# Minibinder design review: dephospho-CoA kinase

The target was dephospho-CoA kinase from the OM43 clade.

Target sequence: MLERKILIYGSIGSGKTTFSKEIFSGLPLFELDEINRNLIEPGNSGYIELKKIISAEYFDDDGHVNKKTLKVDLFNDNRLREKIENILHPLIFDELDKFIKGKDSYVVISPLVKTVLQKIKFDLKIKVVCNTNLQIKRVESRDNLEKNIIKKIIAYQENNYELVQPDFIFDSAGNLDVQLIKLKNIL

Starting binder: MTEEEIERFMRLARQMEEILRDLLDRIESSDGDGDGDSEAQRNLIFKAFMYFEYHFYLAVFFARS

The predicted pose of the binder on its target:
């Protein structure tokens, strides 16, 4: 594999994480959702800071962050949202800074394309796509979200990606071997 | 969380980002003027995009169960 800084992005349910782990497993991988999930696990830095600032009602009987309770209030309570943002945003980007330090070659898998593009000059930007019906099915079963909500999330994310020019578009539902040959030609 | 609450949030976020995209397009279309004011304006608009990008990401991240 060439020594390169690679961005992999795509809307919810596109298969970007699976693609990255299958194709680029030999490179250091930073998967932003995985890091964020880890940060809010009991005992970790995000969890510790959240527990100081947000109400105990947002934690379940096991001590984990109660996502269901938080999501209800996140849309209606600007102060709560700002508190959580101010805690998690710096922490996730501190993890990104630690990850990239001293490395010439790596993969960043992120739905935050505008933010990471300001921070890192990537050699290669890969957009992962698939048909919308497949995305909806994947997300509905995985995340227990309603179809109409999933459609709106996809539309919003895709609109935001229009500012980004990918170097390669990978179809996660397409022929893998054909696309890998094409991808190797631009590496 | 109801479908209507999410729709309202996403409509407002989309409207804000459409305004920012429009402003960015106007700055980038203006005769290739690369003075310090244009660069500062572009940087502010990109910072605003980054704010709404993360804000939306956070809402989606916690909405997923």
């Amino acid at each position: 594999m060439l020594e390169r800084k690679i961005l992999i992005y795509g809307s919810i349910g596109s298969g970007k994480t699976t693609f990255s782990k299958e194709i680029f497993s030999g490179l250091p991988l930073f998967e932003l959702d995985e890091i964020n999930r880890n940060l809010i696990e009991p005992g970790n830095s995000g969890y510790i800071e959240l527990k100081k600032i947000i109400s105990a009602e947002y934690f379940d009987d096991d001590g984990h962050v109660n996502k269901k309770t938080l999501k209800v209030d996140l849309f209606n309570d600007n102060r709560l949202r700002e508190k959580i943002e101010n805690i998690l945003h710096p922490l996730i980007f501190d993890e990104l800074d630690k990850f990239i330090k001293g490395k010439d070659s790596y993969v960043v898998i992120s739905p935050l394309v505008k933010t990471v593009l300001q921070k890192i000059k990537f050699d290669l930007k890969i957009k992962v796509v698939c048909n919308t019906n497949l995305q909806i099915k994947r997300v509905e079963s995985r995340d227990n979200l309603e179809k109409n909500i999933i459609k709106k999330i996809i539309a919003y994310q895709e609109n935001n990606y229009e500012l980004v020019q990918p170097d390669f578009i990978f179809d996660s539902a397409g022929n893998l071997d054909v696309q890998l040959i094409k991808l190797k030609n631009i590496l | 969380m109801t479908e209507e609450e999410i729709e309202r949030f996403m409509r407002l976020a989309r409207q804000m980002e459409e305004i920012l995209r429009d402003l960015l397009d106007r700055i980038e279309s203006s005769d290739g003027d690369g003075d310090g004011d244009s660069e500062a304006q572009r940087n502010l608009i990109f910072k605003a995009f980054m704010y709404f990008e993360y804000h939306f990401y956070l809402a989606v991240f916690f909405a997923r169960s």

All structures, gains, losses and ties described here were computed rather than measured.

## Design 1: M50E/Y57Q

The predicted call on M50E/Y57Q was far worse than the starting binder, which remained the incumbent. Binder Met50 had rested against target Lys114, Thr115 and Gln118. Binder Tyr57 had lain among target Leu32, Pro111 and Leu112, hydrogen-bonding to Asp33. The variant could not be placed reliably, plausibly because both substitutions removed nonpolar surface.

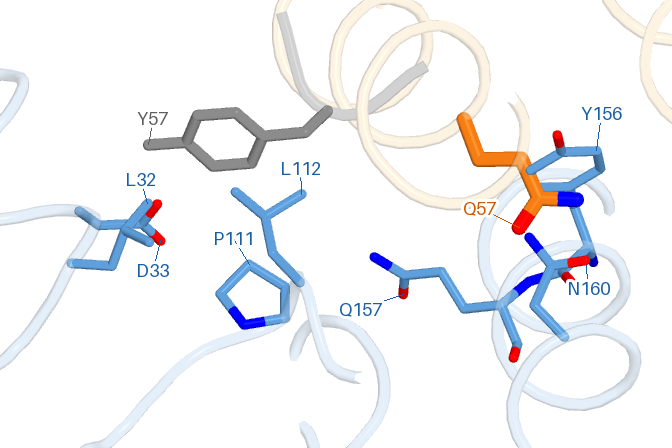
Y57Q overlaid on the earlier pose, with the old side chain gray, the new one orange, and target residues including Leu32, Asp33 and Leu112 blue. Only one of the repeated predictions is pictured each time, with dashes for its possible hydrogen bonds; the text follows the consensus of the predictions, so the two can differ.

## Design 2: R14L/Y57F

R14L/Y57F appeared beneficial to predicted binding and became the incumbent. Binder Arg14, on the first helix, had only grazed target Tyr156, whereas leucine packed against both Ala155 and Tyr156. On the second helix, Phe57 gave up the hydrogen bond to target Asp33 but kept the ring's packing partners and added Asn36. Better nonpolar packing may explain the gain, though neither substitution was tested alone.

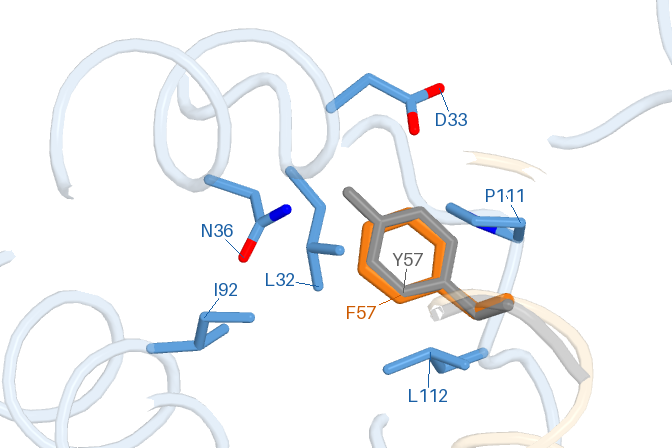
Y57F among target Leu32, Asp33, Asn36, Pro111 and Leu112.

## Design 3: E17L/F62E

The E17L/F62E variant was predicted to associate far less readily than the incumbent and was dropped. No dependable binding geometry emerged. Binder Glu17 had formed a salt bridge with target Lys114, which leucine could not replace. Binder Phe62 had sat against target Leu70, Leu74 and Ile84, a hydrophobic patch where a carboxylate would probably shed water without compensation.

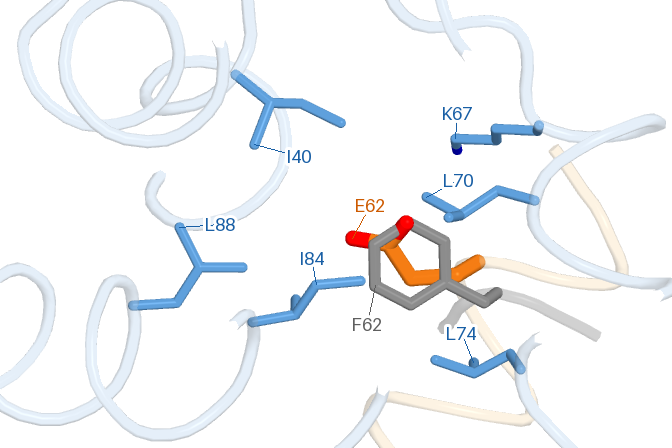
F62E overlaid on the earlier pose, beside target Leu70, Leu74 and Ile84.

## Design 4: A13V/E53S

The modelled A13V/E53S complex held together far less tightly than the incumbent's, and the pair was discarded. Binder Glu53 had hydrogen-bonded to the target backbone at Val113, Lys114 and Thr115, and to the Thr115 side chain. Serine was probably too short to sustain that network, while valine at binder position 13 may have crowded target Tyr156. The variant's placement was too uncertain to check either idea.

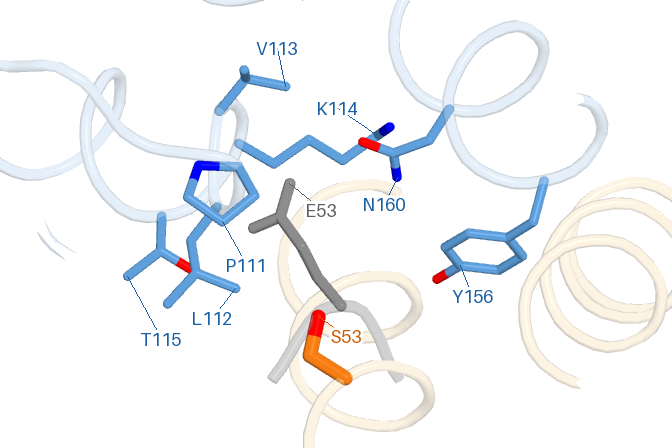
E53S overlaid on the earlier pose, near target Val113, Lys114 and Thr115.

## Design 5: L58I/F61E

The computed affinity of L58I/F61E seemed far lower than that of the incumbent, which stayed. Binder Ile58 kept contact with target Glu85 and added Leu88. Binder Phe61 had covered target Asn36, Arg37, Ile40 and Lys67, but glutamate lost that packing and brought a negative charge near Asp33. This made F61E the likelier cause, without clearing L58I.

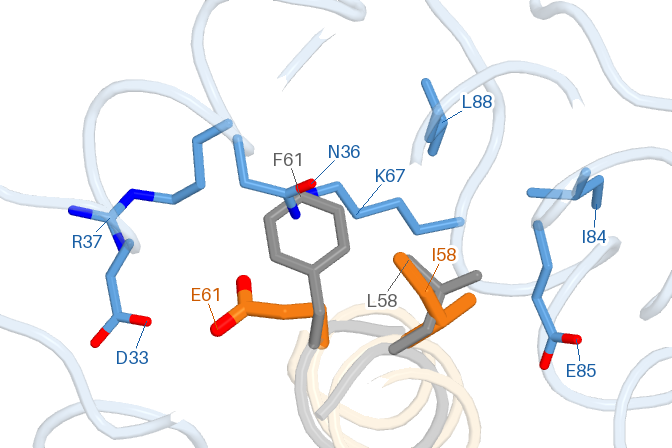
L58I/F61E with target Asp33, Asn36, Arg37, Lys67, Glu85 and Leu88.

## Design 6: L14V/F62W

For L14V/F62W, the computed call was far worse, and the incumbent stood. The variant found no convincing position on the target. Tryptophan may have been too bulky for the space binder Phe62 occupied against target Leu70, Leu74 and Ile84. The shorter binder Val14 may also have fallen short of target Ala155 and Tyr156.

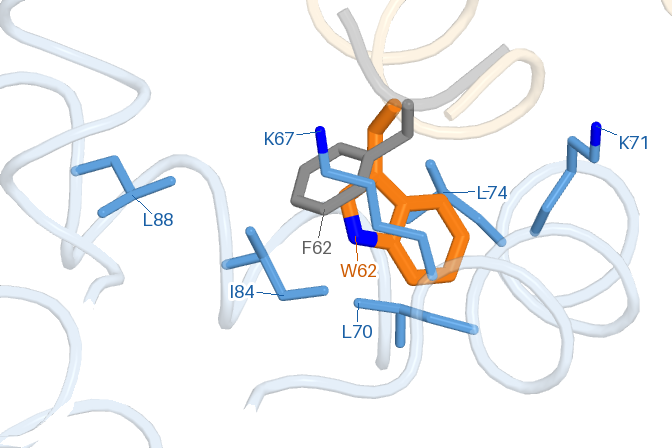
F62W overlaid on the earlier pose, among target Leu70, Leu74, Ile84 and Leu88.

## Design 7: A13K/F57Y

A13K/F57Y appeared essentially inconsequential for predicted binding and was not adopted. Binder Lys13 kept alanine's contact with target Tyr156, reached Asn160 and hydrogen-bonded to Asn159, but approached the like-charged Lys114. Binder Tyr57 regained the hydrogen bond to target Asp33 and lost contact with Asn36. The substitutions could have been individually neutral or could have offset each other.

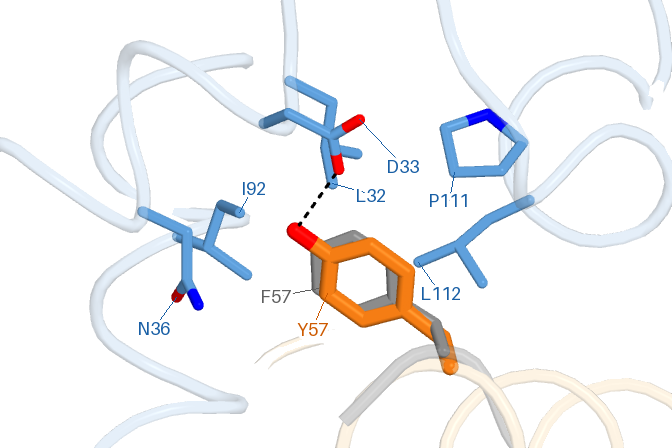
F57Y beside target Leu32, Asp33, Asn36 and Leu112.

## Design 8: F46W/F57D

The F46W/F57D variant was expected to associate much less readily than the incumbent and was set aside. Its docking was unreliable. Binder Phe46 had merely brushed target Gln118, whereas binder Phe57 had packed against target Leu32, Asp33, Asn36, Pro111 and Leu112. Exchanging that ring for an acid beside Asp33 was the more plausible problem, although the tryptophan could have contributed.

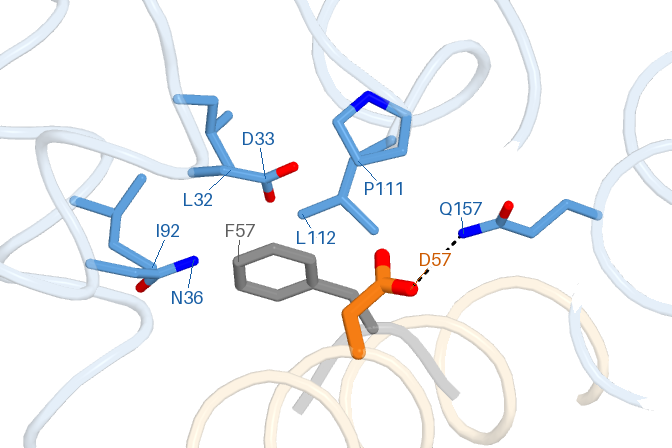
F57D with target Leu32, Asp33, Pro111 and Leu112.

## Design 9: E17I/R21Q

The E17I/R21Q complex was modelled as less tight than the incumbent's, so neither substitution was kept. Binder Ile17 still touched target Tyr156 but lost glutamate's salt bridge to Lys114 and its packing against Asn159 and Asn160. Binder Gln21 gained a hydrogen bond to target Lys114 while giving up arginine's salt bridge to Glu162 and its bond to the Asn159 backbone. The lost charge pairs probably outweighed the new bond.

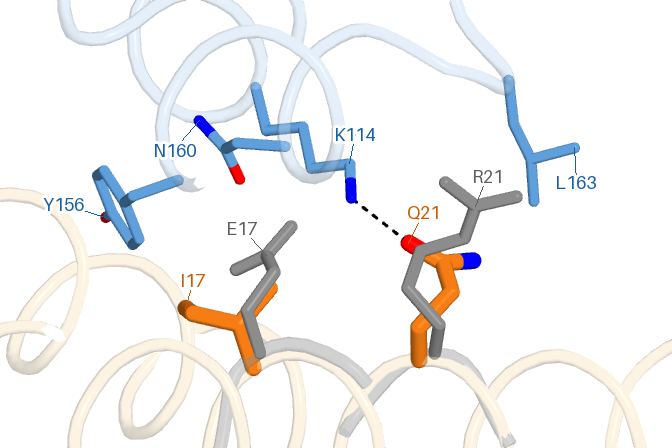
E17I/R21Q, with the old binder overlaid on the new pose, near target Lys114, Tyr156, Asn160 and Leu163.

## Design 10: R21Q/F57Y

Seemingly, R21Q/F57Y had far lower predicted affinity than the incumbent, which was retained. Binder Gln21 lost arginine's links to target Asn159 and Glu162 and scarcely reached Leu163. Binder Tyr57 kept the ring's packing and hydrogen-bonded to target Asp33. The contacts pointed toward the loss of Arg21, but did not fully explain why this pair fared so much worse than Design 7, which also carried Tyr57.

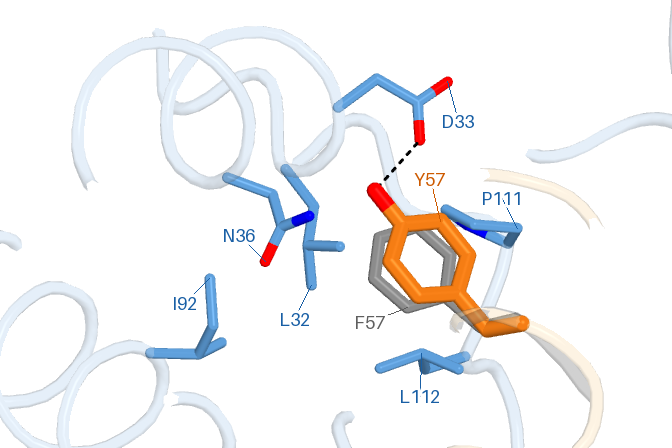
F57Y among target Asp33, Asn36, Ile92 and Pro111.

## Design 11: E5D/Y54F

The predicted call on E5D/Y54F was better, making it the incumbent. Binder Tyr54 had packed against target Glu85 and His89 and hydrogen-bonded to their backbones. Phenylalanine lost those bonds but kept the packing and extended it to target Leu88, Ile92, Phe93 and Leu112. Binder Asp5 preserved the hydrogen bond to target Asn76 with less packing. Removing the hydroxyl plausibly let the ring settle into a hydrophobic pocket, though its effect was not isolated.

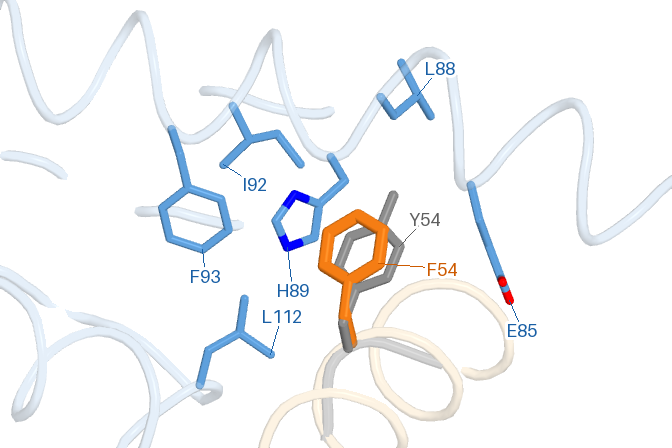
Y54F among target Glu85, Leu88, His89, Ile92, Phe93 and Leu112.

## Design 12: F46W/L58R

F46W/L58R appeared severely detrimental to computed binding and was not carried forward. No trustworthy complex was obtained. Binder Leu58 had nestled against target Ile84, Glu85 and Leu88, a largely nonpolar site that probably could not house arginine despite the nearby acid. Binder Phe46 had touched target Lys114, and because both designs containing F46W fared badly, that substitution also remained suspect.

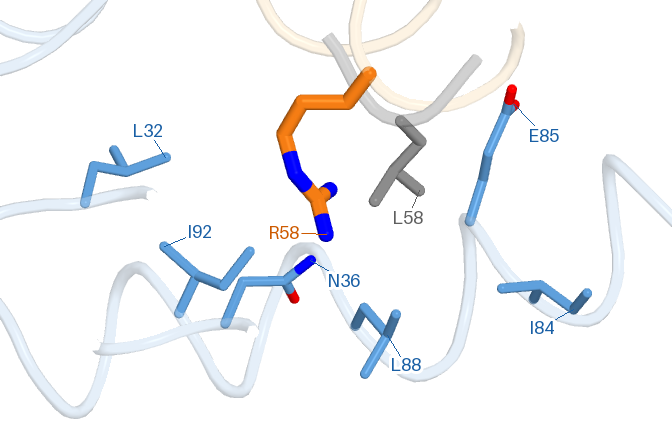
L58R overlaid on the earlier pose, beside target Ile84, Glu85 and Leu88.

## Design 13: L12E/H55Q

The L12E/H55Q variant was predicted to associate more readily than the incumbent and replaced it. Binder position 12 made no lasting target contact before or after. Binder Gln55 still packed against target Glu85, but lost histidine's hydrogen bond to it and the contact with Arg81. Elsewhere, binder Glu17 gained a hydrogen bond to target Asn159. These contacts did not clearly explain the improvement.

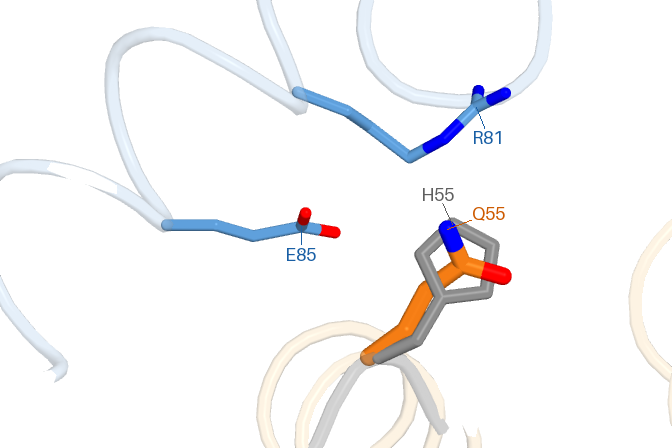
H55Q beside target Arg81 and Glu85.

## Design 14: F57Q/S65N

The computed F57Q/S65N complex was less tightly bound than the incumbent's, and the pair was dropped. Binder Gln57 hydrogen-bonded to target Gln157 and the Pro111 backbone, but lost the ring's packing against Leu32, Asp33 and Asn36. At the binder's C-terminus, Asn65 still touched target Asp143 but lacked serine's backbone hydrogen bond to it. The new polar bonds apparently did not repay these losses.

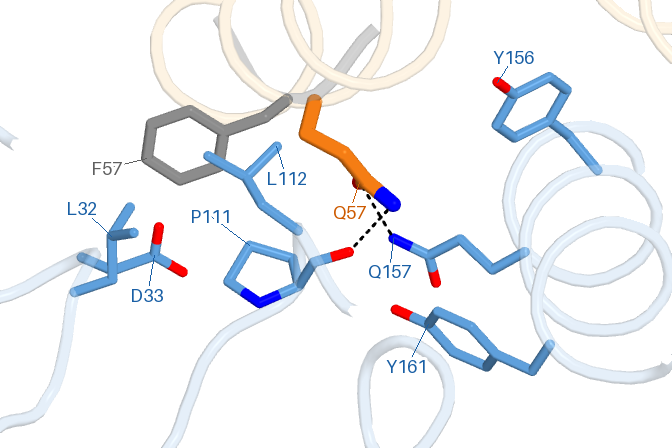
F57Q with target Leu32, Asp33, Pro111, Leu112 and Gln157.

## Design 15: M10I/L58N

The modelled affinity of M10I/L58N seemed far lower, leaving the incumbent unchanged. Binder Ile10 kept contact with target Lys152 but traded Ile153 for Tyr156. Binder Asn58 replaced leucine's packing against target Glu85 and Leu88 with hydrogen bonds to Asn36 and Glu85. Poorer hydrophobic fit at either position could have accounted for the decline.

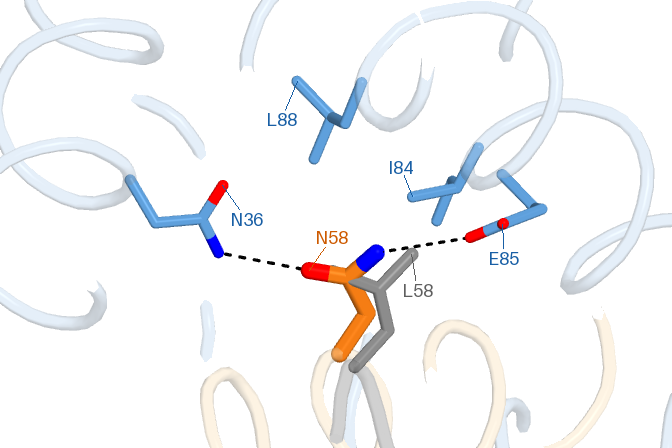
L58N among target Asn36, Ile84, Glu85 and Leu88.

## The resulting binder

Design 13 was the best overall, with predicted binding far better than at the start. It carried E5D/L12E/R14L/Y54F/H55Q/Y57F.

Final binder: MTEEDIERFMREALQMEEILRDLLDRIESSDGDGDGDSEAQRNLIFKAFMYFEFQFFLAVFFARS

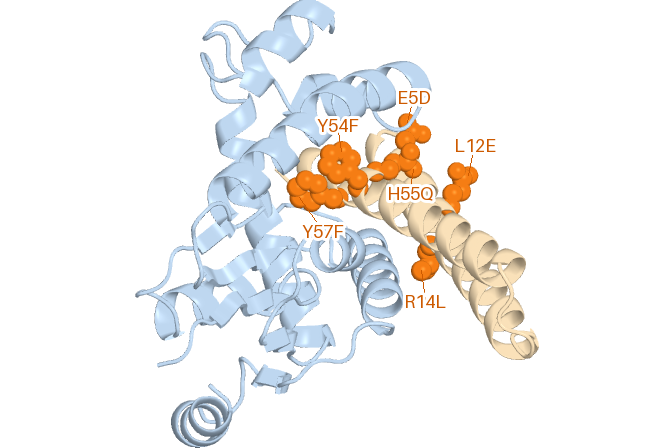
The whole final complex, with the target pale blue, the binder pale orange and side chains that differ from the start as orange spheres.

## What this target wants from a binder

The predictions favored a hydrophobic face on the binder's second helix. Phe54 met target Leu88, Ile92 and Phe93; Phe57 met target Leu32, Pro111 and Leu112; and Leu58 met target Glu85 and Leu88. Binder Phe61 lay against target Arg37, Ile40 and Lys67, and binder Phe62 against target Leu70, Leu74 and Ile84. Phenylalanine replaced tyrosine at positions 54 and 57 in improved designs, although Tyr57 was tolerated alongside Lys13.

Around that face, the favored designs kept specific polar contacts: binder Glu53 with the target backbone from Val113 to Thr115, binder Arg21 with target Glu162, and binder Glu17 with target Lys114 or Asn159. On the first helix, Met10 and Leu14 supplied nonpolar packing along the target stretch from Lys152 to Tyr156.

The predictions disfavored designs that put the tested charged or amide side chains at binder positions 57, 58, 61 or 62, even when new hydrogen bonds formed. They also disfavored designs that enlarged Phe46 or Phe62 to tryptophan, made Met50 acidic, shortened Glu53 or removed Arg21. Because every design changed a pair of residues, these single-position preferences remained inferences.